Biochemist: This site on a Bacillus DUF370 domain-containing protein mixes hydrophobic side chains with acidic ones. How does a nanobody cover the former without burying unpaired charges?

The target is: MFIHLGENVVVPIREIVAILDGQLFYSSTIVQEFIDGQSKTKEIIEISTTMKTIIVTLNQIYFSPLASVTLKRRSTQLFETGQINLENEQ

The starting nanobody is: EVQLVESGGGVVQPGGSLRLSCAASGFSLSDSWTYWYRQAAGIERELIAYILSGGIITYVDSVKGRFTISRDNSENTMYLQMNSLRAEDTGLYYCARRARVRTPSGVYRISPRHWGQGTLVTVSS

Structural biologist: Every structure and binding verdict here is computed, not measured. Numbering is sequential along each chain, and residues are the binder's unless I say target. Initially, W33 and CDR2 cover hydrophobic patches, while CDR3 pairs with a target strand and offers arginines to nearby carboxylates.

Biochemist: True or false: Y to R at position 50, I to P at 56, R to Y at 100 and R to K at 109 would favor binding.

Structural biologist: False; predicted binding is far worse. The parent sequence uses Y50 and I56 against target F25 and Y26, while R100 and R109 pair with target E46 and E43. This candidate cannot be placed reliably, plausibly because both packing and charge pairing suffer.

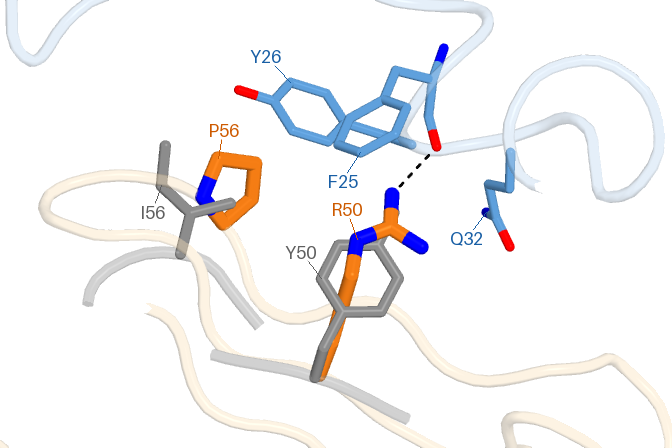
Y to R at 50 and I to P at 56 near target F25, Y26 and Q32, with old side chains gray, new ones orange and target residues blue. Only one of the repeated predictions is pictured each time, with dashes for its possible hydrogen bonds; the discussion ignores those that don't recur across predictions.

Biochemist: Do S to T at position 28 and V to T at 107 hurt or help?

Structural biologist: They help in the prediction, and both enter the parent sequence. In CDR3, T107 keeps valine's branched shape and its contact with target I47, but loses target I45. Position 28 stays off the interface, and framework V60 now meets target T29. These contacts don't clearly explain the gain.

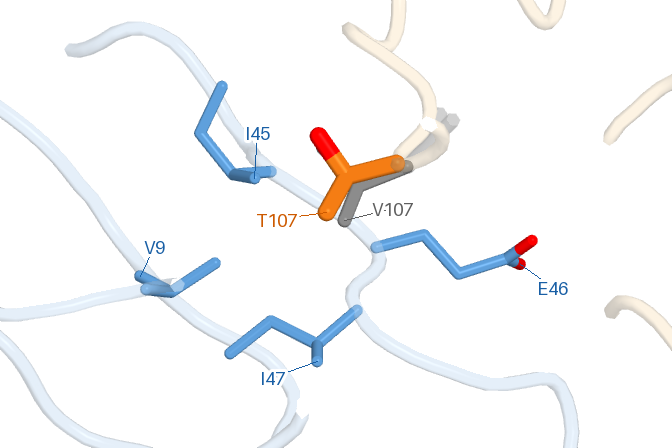
V to T at 107 near target I45 and I47.

Biochemist: Is binding better with T to L at position 58, T to M at 107, Y to N at 108 and R to N at 113?

Structural biologist: No, it is computed to be much worse. N108 adds a hydrogen bond to target E46, but the binder shifts, and W33 and S53 lose theirs. L58 gives up target Q32, and neutral N113 cannot keep the salt bridge to target D36.

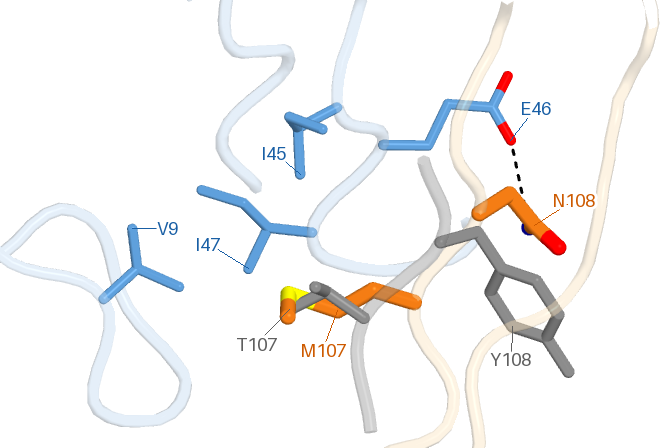
T to M at 107 and Y to N at 108 near target E46 and I47.

Biochemist: Are L to P at position 52 and R to K at 100 likely to reinforce the interaction?

Structural biologist: No, it is predicted to be severely undermined. Lysine preserves the salt bridge to target E46, but proline loses leucine's contacts with target F25 and M51. Nearby S53 and I56 also disengage as the binder moves, suggesting that proline distorts CDR2.

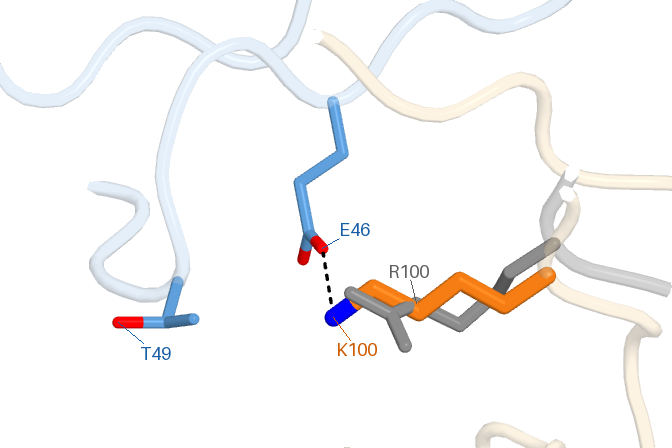
R to K at 100 near target E46 and T49.

Biochemist: How do S to T at position 105, T to Y at 107, Y to K at 108 and R to D at 109 look?

Structural biologist: Very poor; modelled binding deteriorates sharply, with no dependable placement. T107 normally rests on target I47, and R109 on target E43 and I45. Aspartate may be repelled by that glutamate.

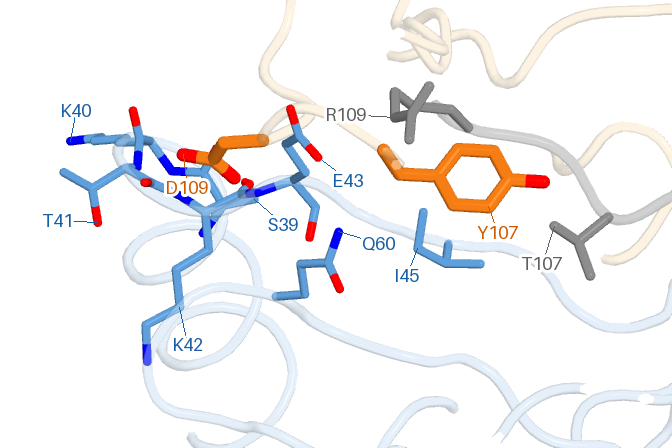
T to Y at 107 and R to D at 109, overlaid on the parent's pose near target E43 and I45.

Biochemist: Does a candidate with S to N at position 53, R to A at 98 and A to R at 99 bind more tightly?

Structural biologist: No; predicted binding is far weaker. The mutations replace hydrogen bond partners of target E46 and S39, namely S53 and R98. Without a trustworthy new pose, the cause stays uncertain.

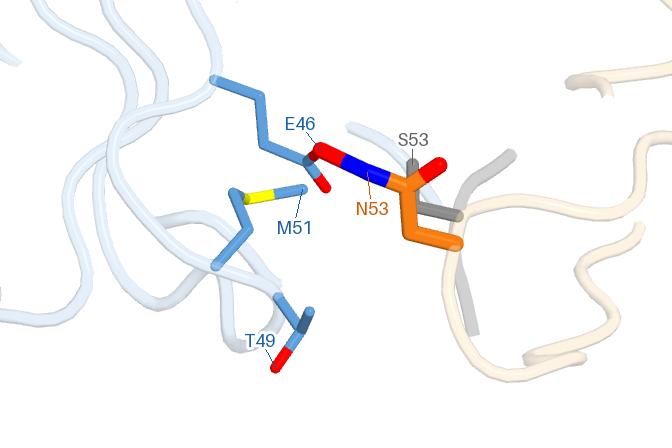
S to N at 53 near target E46, T49 and M51.

Biochemist: True or false: S to N at position 53, G to S at 54 and V to E at 101 would favor binding.

Structural biologist: False; they are expected to disfavor it. N53 only grazes target E46, and the hydrogen bonds from S53 and W33 to that carboxylate disappear. Positions 54 and 101 have no lasting contact before or after.

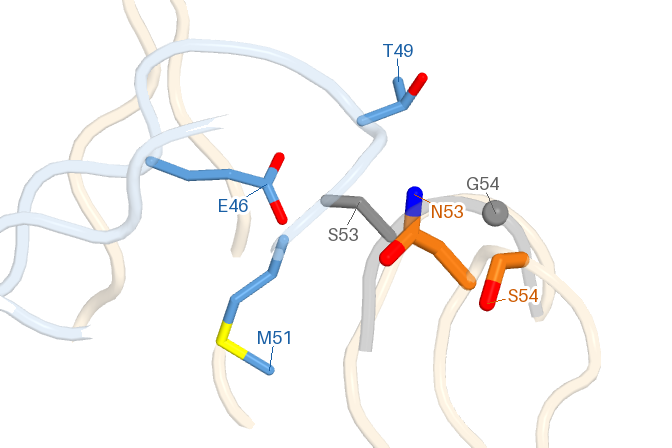
S to N at 53 and G to S at 54 near target E46 and T49.

Biochemist: Say whether T to S at position 34 with S to N at 53 hurts or helps.

Structural biologist: It hurts predicted binding. Position 53 lets go of target E46 and T49, and position 34, in CDR1, engages the target in neither form.

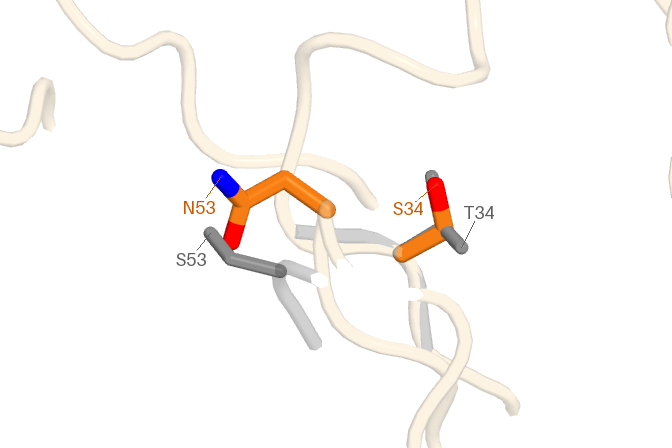
S to N at 53 and T to S at 34, with the parent overlaid on the new pose.

Biochemist: Does the nanobody bind better with I to E at position 56 and T to V at 107?

Structural biologist: No, worse, as modelled. Valine recovers target I45, while S53 loses target T49. E56 still lies against target Y26, but a carboxylate probably suits that aromatic ring less than isoleucine does.

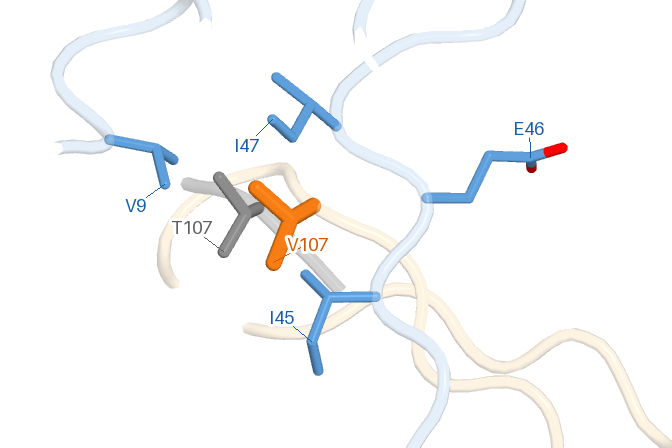
T to V at 107 near target I45 and I47.

Biochemist: Would T to R at position 107, Y to F at 108 and R to G at 109 reinforce the interaction?

Structural biologist: No, they are predicted to undermine it badly, and no convincing complex emerges. Glycine removes the side chain covering target E43 and I45, and may loosen the neighboring backbone pairing between position 108 and target E46.

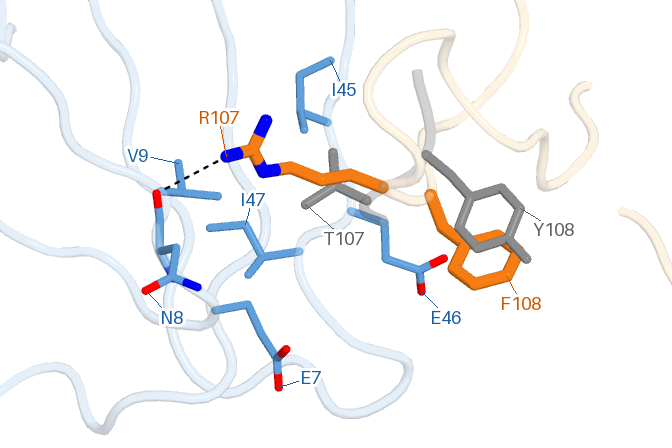
T to R at 107 and Y to F at 108 near target I45, E46 and I47.

Biochemist: What is the outlook for W to R at position 33, T to I at 58, T to V at 107 and I to K at 110?

Structural biologist: Poor; computed binding falls steeply. W33 and I110 both cover target I44, and W33 also reaches target M51 and F63. The new arrangement is uncertain, but burying two charges on that hydrophobic patch is probably costly.

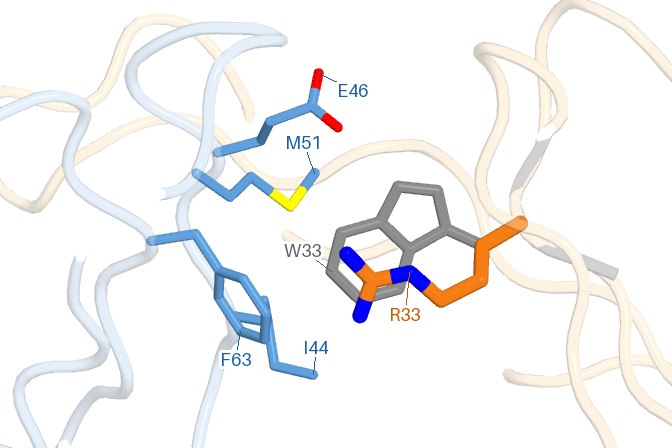
W to R at 33, overlaid on the parent's pose near target I44, M51 and F63.

Biochemist: Is binding tighter with R to N at position 100, S to Y at 105 and R to P at 113?

Structural biologist: No; it is expected to be much weaker, with no reliable pose. Neither N100 nor P113 can replace the arginine salt bridges to target E46 and D36, a likely reason.

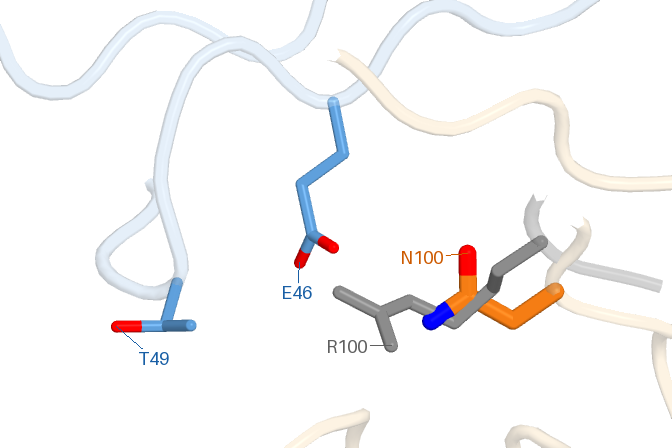
R to N at 100 near target E46 and T49.

Biochemist: True or false: S to N at position 53, G to S at 54 and P to G at 112 would favor binding.

Structural biologist: True; predicted binding improves greatly, and all three join the parent sequence. None contacts the target steadily, and positions 33 and 53 lose their hydrogen bonds to target E46. However, S111 now meets target E43, and R113 hydrogen bonds to target S39. Glycine may let its CDR3 neighbors settle, though no candidate isolates it.

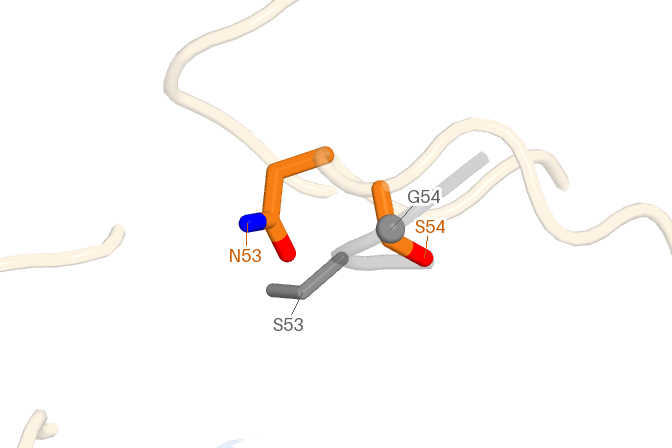
S to N at 53 and G to S at 54, with the parent overlaid on the new pose.

Biochemist: Do Y to V at position 50 and S to R at 111 help or hurt?

Structural biologist: They hurt, by prediction. R111 still touches target E43, but R109 no longer does. Valine, lacking tyrosine's ring and hydroxyl, loses both the packing against target F25 and the hydrogen bond to its backbone.

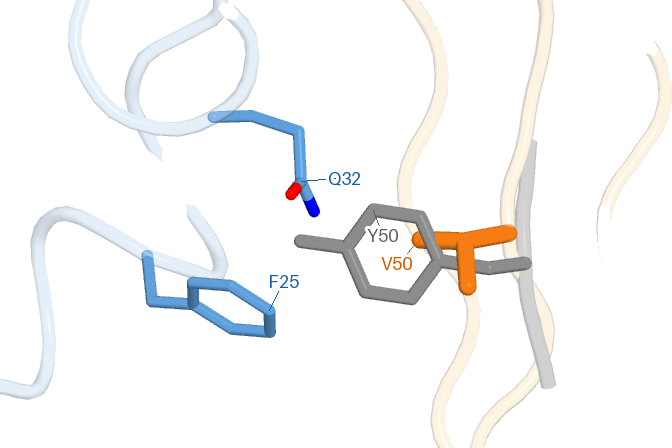
Y to V at 50 near target F25 and Q32.

Biochemist: Is the target bound better with L to I at position 29, T to S at 34, R to A at 98 and A to R at 99?

Structural biologist: Yes, modelled binding is better, and the parent sequence takes all four. None of the new residues holds a contact, and R98's hydrogen bonds to target S39 vanish, but Y37, R113 and W115 gather around target K40. The benefit seems indirect and dependent on context, since three of these mutations also appear in losing candidates.

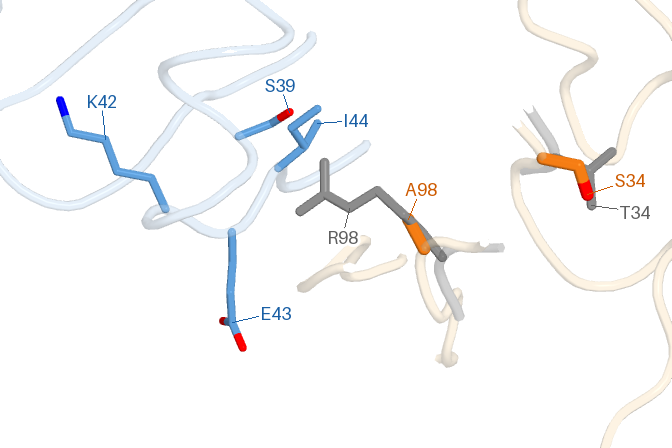
R to A at 98 and T to S at 34, with target S39, E43 and I44.

Biochemist: Is the interaction reinforced by Y to T at position 50 and R to S at 100?

Structural biologist: No, it is predicted to be greatly undermined. Both shorter side chains disengage, giving up target F25 and Q32 and the salt bridge to target E46.

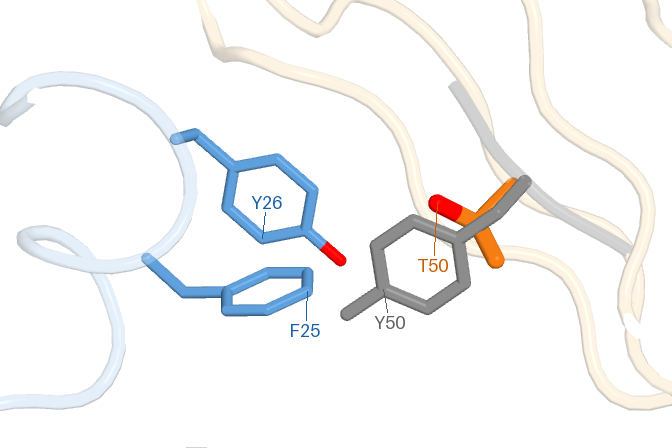
Y to T at 50 near target F25 and Y26, with the parent overlaid on the new pose.

Biochemist: Which design comes out best overall?

Structural biologist: The one carrying T28, I29, S34, N53, S54, A98, R99, T107 and G112. It has a confidently modelled interface and is predicted to bind far better than the start: EVQLVESGGGVVQPGGSLRLSCAASGFTISDSWSYWYRQAAGIERELIAYILNSGIITYVDSVKGRFTISRDNSENTMYLQMNSLRAEDTGLYYCARARRVRTPSGTYRISGRHWGQGTLVTVSS

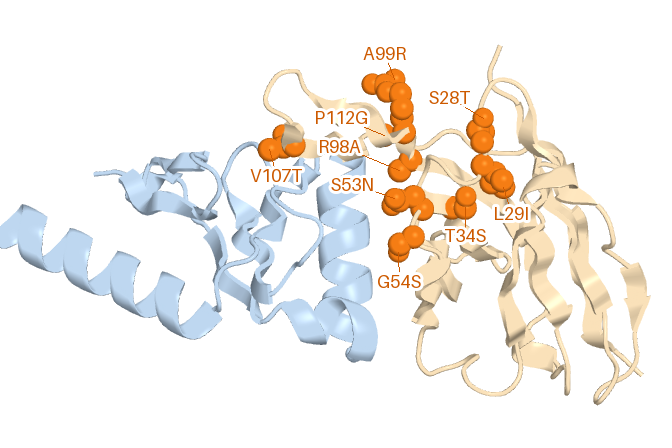
The final complex, with the target pale blue, the binder pale orange and mutated side chains as orange spheres.

Biochemist: So what does this target want from a binder?

Structural biologist: The predictions favor aromatic W33 and aliphatic I110 over target I44, with Y50, L52 and I56 covering target F25 and Y26. They favor arginines at 100, 109 and 113 facing target E46, E43 and D36, and backbone pairing from 108 and 110 to target E46 and I44. Flexibility at 112 and framework aromatics around target K40 appear useful. Because mutations come in groups, individual effects remain inferences, but the predictions argue against charges on the hydrophobic patches, small residues at 50, proline in CDR2, and stripping the target's carboxylates of their positive partners.